Interviewer: The target is a UPF0033 domain-containing protein from Alphaproteobacteria, with this sequence: MRDDVEDDADSWRADRTLDARGLACPLPVLKARKWLVTMSAGETLLVEATDPMAAIDIPHLCQQDCHRLVRQERSADPGRPLLRFLIERGATAQPV

The starting minibinder is: SKTLYELMKEYGLSPGMVYLAIRIMAKKNPKLAKEALKVFKDKVKELGIDEAIKEFKEKFGDKVDGLVTEEDFENLPDDDEELYKELIEFLKNQ

The predicted pose of the binder on its target:
């Protein structure tokens, strides 16, 4: 089994990638928030997750912390559901 | 390691943390979990998701806080498929 060759890899290019596949709710959103806090404004983060709750948690995080959710996709493959989120770090606050 | 309450305080409120809390309640006190789910859903409709999460923490946080630490995330109970589907579908429609 392989990735869909029709995916545009450049459209998912990000400055950092968080592999949250296999992690159960709420770990994907907790790790994403922690990474985003350390990133600079305008940097991009790709989050990959398999827990369906991520489709609720990640958009909520972006709204709550004022990041831009640039792109979101759910794989149509029923044997390997994959959620991808491309997030642009908001323009505020230095990393702690 | 950190408890669920400490994680909520450090990283803010999330819908996934509410689901986790209710899932853990359901294993130990199914009646409380059912009540907590109803209260949460009613508050989401009334005041929106952020206020509902805050109220959930205030009402039920103590009842869950001592039950889960960061280490327990690796050994969480099996998903309650009915609870999970119900909550996800509800939240998607808000």
């Amino acid at each position: 089994m392989r990735d869909d060759v029709e995916d545009d890899a450049d459209s998912w290019r990000a400055d950092r990638t968080l592999d949250a596949r296999g992690l159960a709710c709420p770990l994907p959103v907790l790790k994403a928030r922690k990474w985003l806090v350390t990133m600079s404004a305008g940097e991009t983060l790709l989050v990959e997750a398999t827990d369906p709750m991520a489709a609720i948690d990640i958009p909520h995080l972006c709204q709550q912390d004022c990041h831009r959710l640039v792109r979101q996709e759910r794989s149509a493959d029923p044997g390997r559901p994959l959620l991808r989120f491309l997030i642009e770090r908001g323009a505020t606050a230095q990393p702690v | 390691s950190k408890t669920l309450y400490e994680l909520m305080k450090e990283y803010g409120l999330s819908p996934g943390m509410v689901y986790l809390a209710i899932r853990i309640m359901a294993k130990k006190n199914p009646k409380l979990a059912k009540e907590a789910l109803k209260v949460f859903k009613d508050k989401v409709k009334e005041l929106g998701i952020d206020e509902a999460i805050k109220e959930f923490k205030e009402k039920f946080g103590d009842k869950v806080d001592g039950l889960v630490t960061e280490e327990d995330f690796e050994n969480l109970p099996d998903d309650d498929e009915e609870l999970y589907k119900e909550l996800i579908e509800f939240l998607k429609n808000q």

Designer: Every structure and binding verdict here comes from computation, not from experimental measurement.

Interviewer: The first trial changes the binder's leucine 47 to asparagine. What happens?

Designer: It is predicted to be neutral. Position 47, in helix 3, has no lasting contact with the target as either a hydrophobic or a polar residue. The starting design remains the parent.

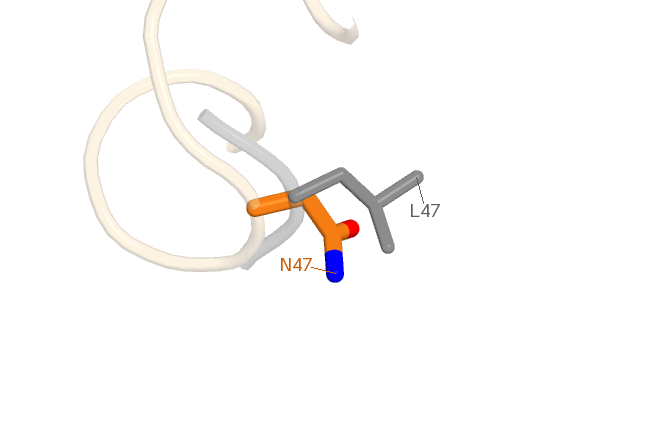
Leucine 47 to asparagine has no target residue near enough to draw; close-ups show old side chains in gray, new ones in orange and target residues in blue. Each close-up shows one of several predicted models, with close polar atoms joined by dashes; a bond that most other predictions lack is treated as absent in the text.

Interviewer: What about tyrosine 11 to glutamine with leucine 20 to asparagine?

Designer: The score is essentially level, so the parent stays. In helix 1, Gln11 keeps tyrosine's contact with target Leu30 and its backbone hydrogen bond to Arg33, but loses Lys34. In helix 2, Asn20 trades contact with target Pro26 for hydrogen bonds to Asp51 and the Cys25 backbone. The polar gains may offset the lost packing.

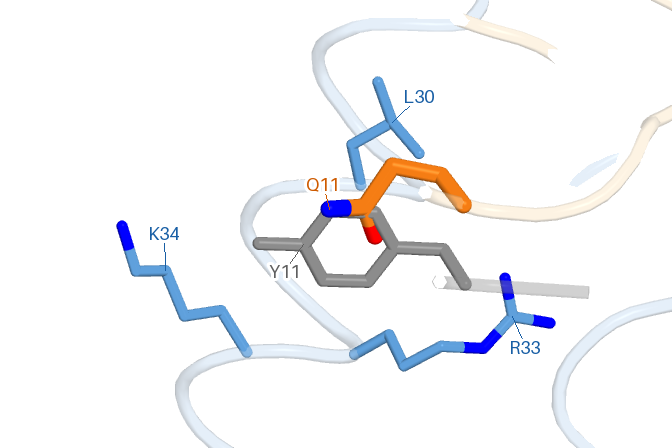
Tyrosine 11 to glutamine, with target Leu30, Arg33 and Lys34.

Interviewer: And proline 15 to histidine with tyrosine 84 to isoleucine?

Designer: That pair is predicted to destabilize the complex greatly and is dropped. In the parent, Pro15 of helix 2 rests against target Ile56 and His60, while Tyr84 of helix 6 lies over Pro52 and Met53 and hydrogen-bonds to Asp51 and the Met53 backbone. The variant cannot be placed reliably on the target, so I can't describe new contacts or single out a cause.

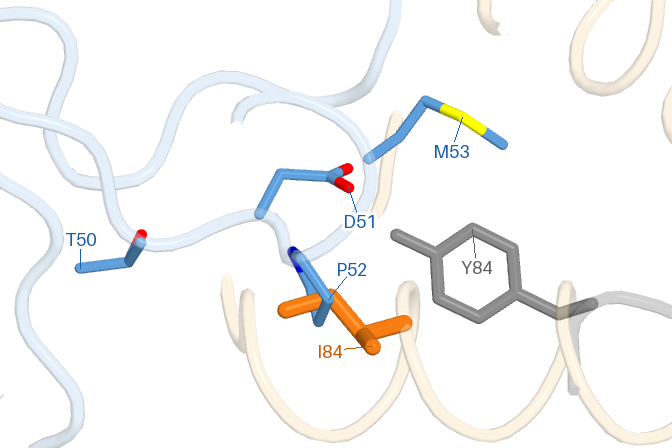
Tyrosine 84 to isoleucine, overlaid on the parent's pose, with target Thr50, Asp51, Pro52 and Met53.

Interviewer: How does tyrosine 84 to leucine fare with leucine 87 to asparagine?

Designer: It is inferior by the score, and the parent stands. Leu84 lies against target Thr50 and Asp51, without tyrosine's hydrogen bonds. Position 87 goes from grazing target Met53 to hydrogen-bonding with Asp51. The binder shifts, pulling its Ile88 off target Met53 and its Leu91 off Ile56, and that lost hydrophobic contact may outweigh the new bond.

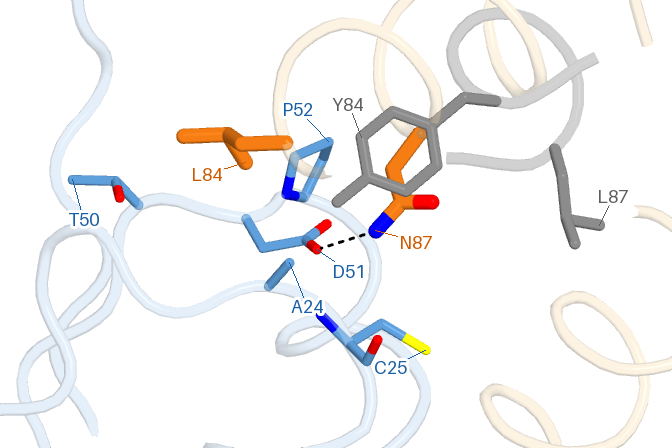
Tyrosine 84 to leucine and leucine 87 to asparagine, with the parent overlaid on the new pose, near target Thr50, Asp51 and Pro52.

Interviewer: What does tyrosine 84 to glutamine do alone?

Designer: It is predicted to stabilize the complex greatly, giving a new parent. Gln84 keeps the contact with target Pro52 but gives up Met53 and tyrosine's hydrogen bonds, while binder Asp79 comes close to the like-charged target Asp51. These contacts don't explain the gain. Perhaps a slimmer, flexible polar side chain fits this spot more easily than a ring.

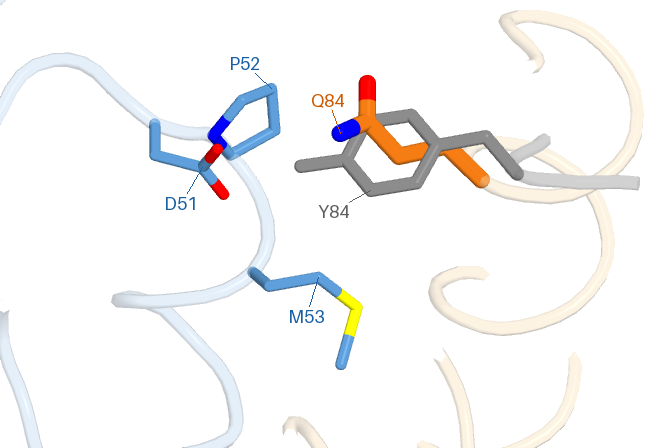
Tyrosine 84 to glutamine, with target Asp51, Pro52 and Met53.

Interviewer: What comes of serine 14 to lysine?

Designer: The prediction is strongly deleterious, so serine stays. Ser14, in the loop before helix 2, sits lightly against target Val29, Asp57 and His60. Lys14 instead reaches out to hydrogen-bond with Gln64. I infer that the site has too little room for a long, charged side chain.

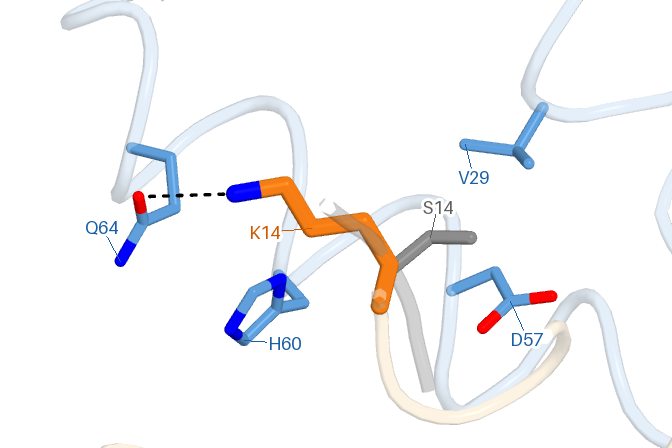
Serine 14 to lysine, with target Val29, Asp57, His60 and Gln64.

Interviewer: And methionine 17 to glutamate together with alanine 33 to glycine?

Designer: This variant is superior by the score and becomes the parent. Glu17, in helix 2, keeps methionine's contact with target Pro26 but leaves Leu30. Binder position 33, in helix 3, stays clear of the target. In helix 1, Leu7, Met8 and Tyr11 gain contacts with target Lys34, Leu30 and Val37 respectively, though Tyr11 loses its backbone bond to Arg33. That resettling may help, but neither mutation can be credited alone.

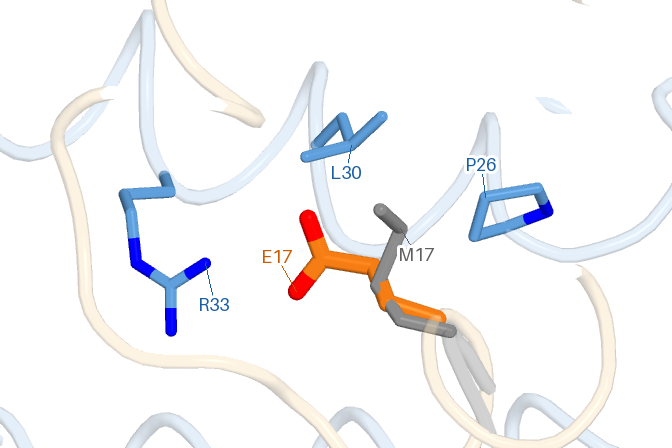
Methionine 17 to glutamate, with target Pro26, Leu30 and Arg33.

Interviewer: What about leucine 13 to glycine with leucine 76 to isoleucine?

Designer: The predicted effect is neutral, and neither is kept. Both lie in loops. Leu13 only brushes target His60 and Gln64, whereas Gly13 makes a backbone hydrogen bond to Gln64. Position 76 goes from no regular contact to skimming target Ala24, Cys25 and Pro26. These marginal contacts seem to add little.

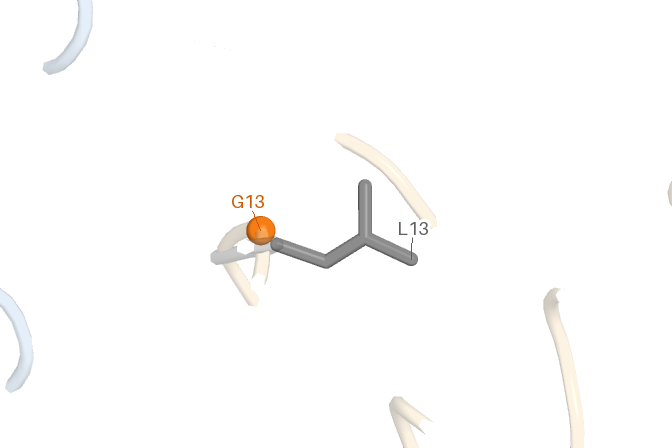
Leucine 13 to glycine, with no target residue close enough to draw.

Interviewer: How do phenylalanine 73 to asparagine and isoleucine 88 to alanine turn out?

Designer: Together they are predicted to destabilize the complex, and are discarded. Phe73, in helix 5, covers target Leu27 and Leu30. Asn73 touches Leu23 and Leu27 and hydrogen-bonds to the backbone of Gly22 and Ala24. In helix 6, Ala88 hardly reaches the target patch of Pro52, Met53 and Ile56 that isoleucine covers. New polar contacts apparently fail to repay the lost hydrophobic burial.

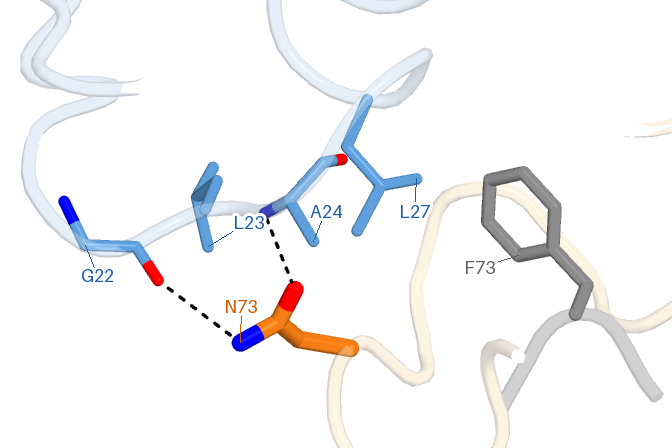
Phenylalanine 73 to asparagine, with the parent overlaid on the new pose, beside target Gly22, Leu23, Ala24 and Leu27.

Interviewer: And methionine 8 to isoleucine?

Designer: It is predicted to be deleterious, so methionine stays. Both side chains touch target Leu30 from helix 1, so the contacts offer no explanation. Isoleucine's branching near the backbone may suit this position less well than a flexible chain.

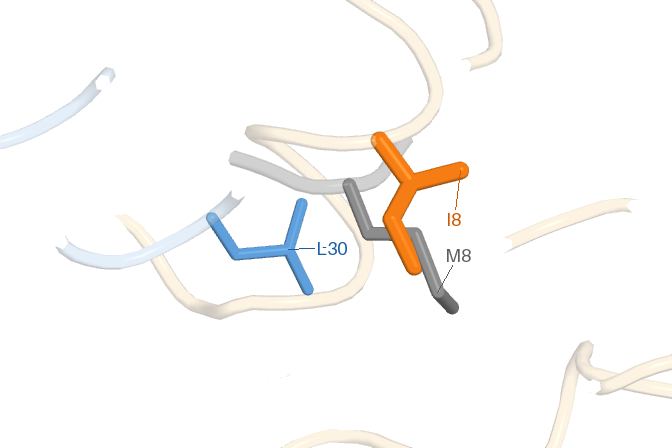
Methionine 8 to isoleucine, with target Leu30.

Interviewer: What does leucine 13 to threonine do?

Designer: By the score it makes no real difference, and the parent holds. Thr13 replaces leucine's faint contacts with a backbone hydrogen bond to target Gln64. Meanwhile binder Leu7 loses target Lys34 and Tyr11 loses Val37, so gains and losses may cancel.

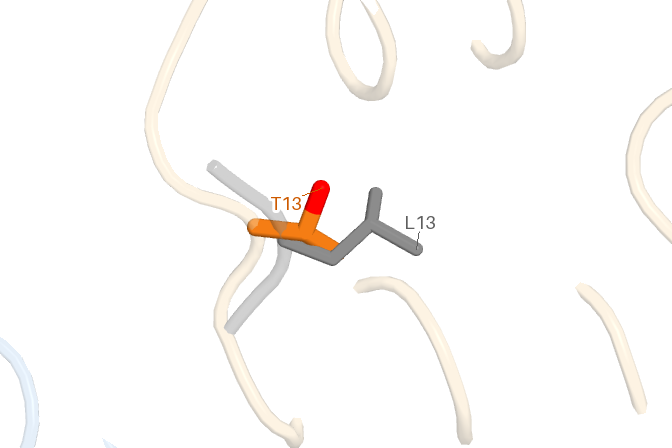
Leucine 13 to threonine, with no target residue within drawing range.

Interviewer: What if leucine 13 to glycine is paired with phenylalanine 73 to isoleucine?

Designer: That is predicted to be beneficial, and both pass into a new parent. Gly13 now just grazes target Arg33 and His60. Ile73 keeps phenylalanine's hydrophobic contact with target Leu27 but releases Leu30. Binder Tyr11 picks up Leu30 and regains its backbone bond to Arg33, while Leu7 loses Lys34. The smaller residues may let helix 1 settle better, though the trial doesn't separate their effects.

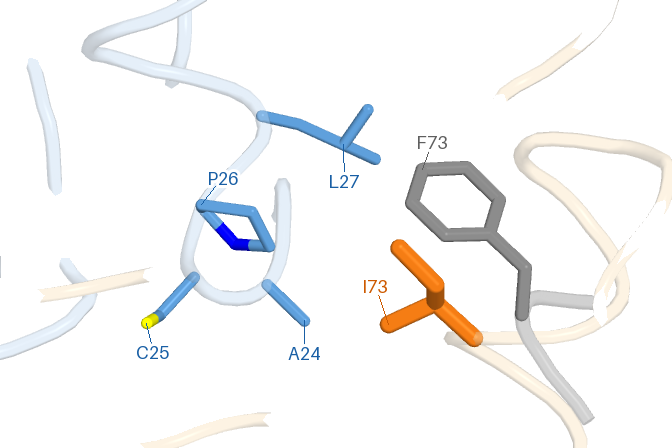
Phenylalanine 73 to isoleucine, with the previous parent overlaid on the new pose, near target Ala24, Cys25, Pro26 and Leu27.

Interviewer: How about isoleucine 53 to alanine with glutamate 81 to asparagine?

Designer: The pair is far inferior by the score and is set aside. Binder Ile53, in helix 4, has only a faint contact with target His60, which alanine loses. Position 81, in helix 6, is off the interface either way. Yet binder Tyr11 loses target Leu30 and Lys34, and Ser14 loses Val29. The effect looks indirect, perhaps through weakened packing inside the binder.

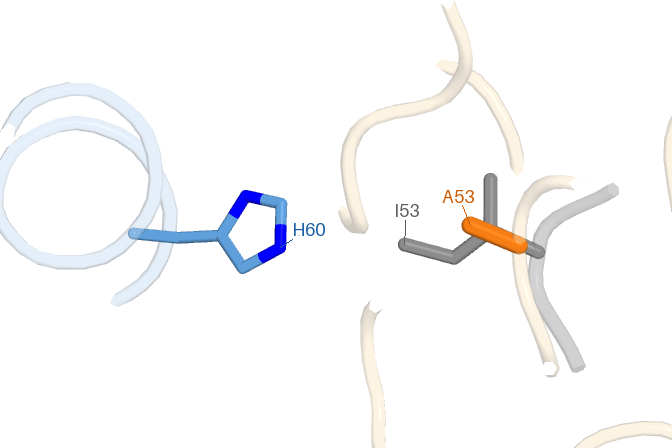
Binder isoleucine 53 to alanine, with target His60.

Interviewer: And tyrosine 11 to tryptophan with aspartate 50 to asparagine?

Designer: They are predicted to destabilize the complex, so the parent remains. Tyr11 lies along target Leu30, Arg33 and Lys34. Trp11 touches Arg33 and Leu61 instead and loses the backbone bond to Arg33, while binder Met8 comes off Leu30. In helix 4, Asn50 preserves aspartate's hydrogen bond to target His60. The bulkier ring is a plausible cause, but the lost charge could also matter.

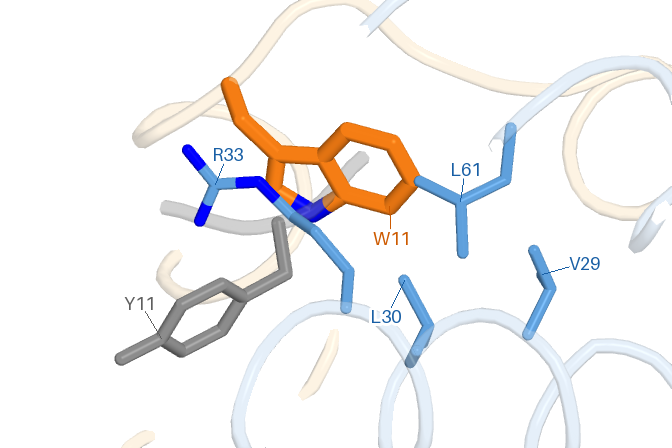
Tyrosine 11 to tryptophan, with the parent overlaid on the new pose, among target Val29, Leu30, Arg33 and Leu61.

Interviewer: What happens with glutamate 17 to arginine and glutamate 70 to methionine?

Designer: The prediction is severely deleterious, and neither is adopted. Arg17 still touches target Pro26. Met70, in helix 5, keeps glutamate's contact with target Leu27 but cannot form its salt bridge to Lys31. Binder Tyr11 and Gly12 also lose their backbone bonds to target Arg33. Removing negative charge and adding positive charge probably suits this basic stretch of the target poorly.

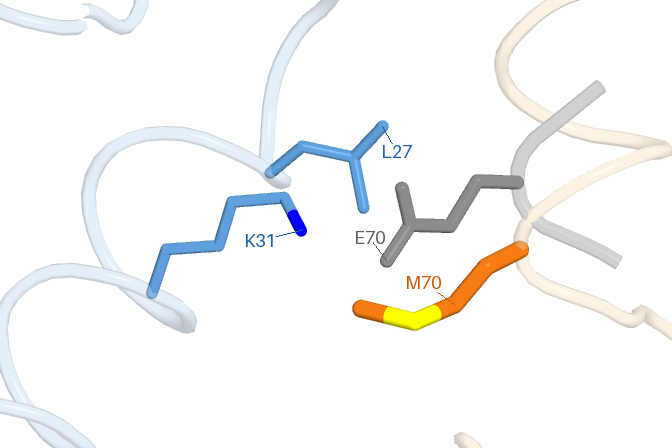
Glutamate 70 to methionine, with target Leu27 and Lys31.

Interviewer: And methionine 8 to arginine?

Designer: It is predicted to be neutral and isn't kept. Arg8 makes only glancing contact with target Leu30, where methionine sits firmly, and binder Ser14 loses its hydrogen bond to target Arg33. Since arginine is tolerated and isoleucine costs something, flexibility may matter more here than hydrophobicity.

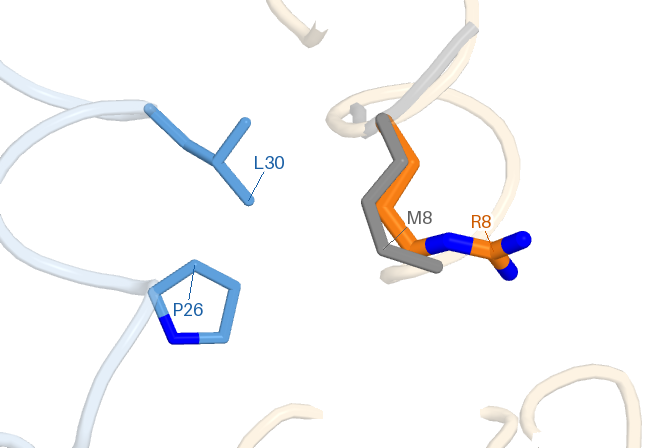
Methionine 8 to arginine, with target Pro26 and Leu30.

Interviewer: Which design is best overall?

Designer: The current parent, which carries Gly13, Glu17, Gly33, Ile73 and Gln84. It is far superior to the start by the score, and its interface is predicted with confidence. Its sequence is: SKTLYELMKEYGGSPGEVYLAIRIMAKKNPKLGKEALKVFKDKVKELGIDEAIKEFKEKFGDKVDGLVTEEDIENLPDDDEELQKELIEFLKNQ

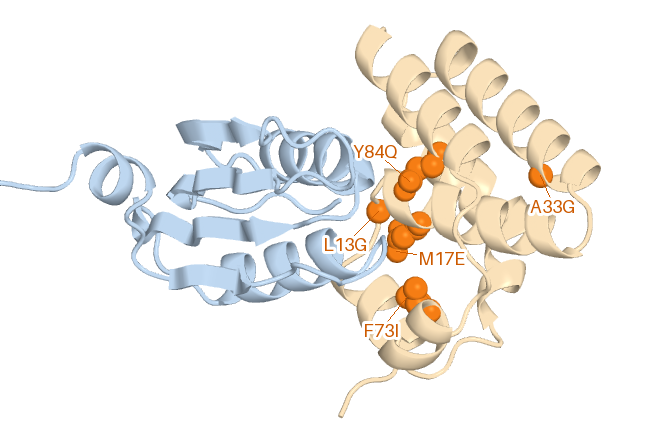
The whole final complex, with the target pale blue, the binder pale orange and side chains that differ from the start as orange spheres.

Interviewer: What does this target want from a binder?

Designer: The predictions favor hydrophobic cover in two regions. Binder Pro15, Leu87, Ile88 and Leu91 share the target surface formed by Pro52, Met53, Ile56 and His60. Binder Leu20, Ile73, Met8 and Tyr11 cover target Pro26, Leu27 and Leu30.

Around these, they favor glutamine over tyrosine at binder position 84, which in the final model hydrogen-bonds to target Asp51, and a small residue such as serine at 14. The best design also has acidic residues at 17 and 70, the latter paired with target Lys31. Its Asp50 hydrogen-bonds to target His60, and the backbones of Tyr11, Gly12 and Gly16 bond to target Arg33 or Asp57.

The predictions argue against lysine at binder position 14 and isoleucine at 8. Less certainly, because these mutations come in pairs, they disfavor tryptophan at 11, alanine at 53 or 88, and making 17 and 70 less acidic. New hydrogen bonds alone are no sign of better predicted binding, especially when they come at the cost of hydrophobic contact.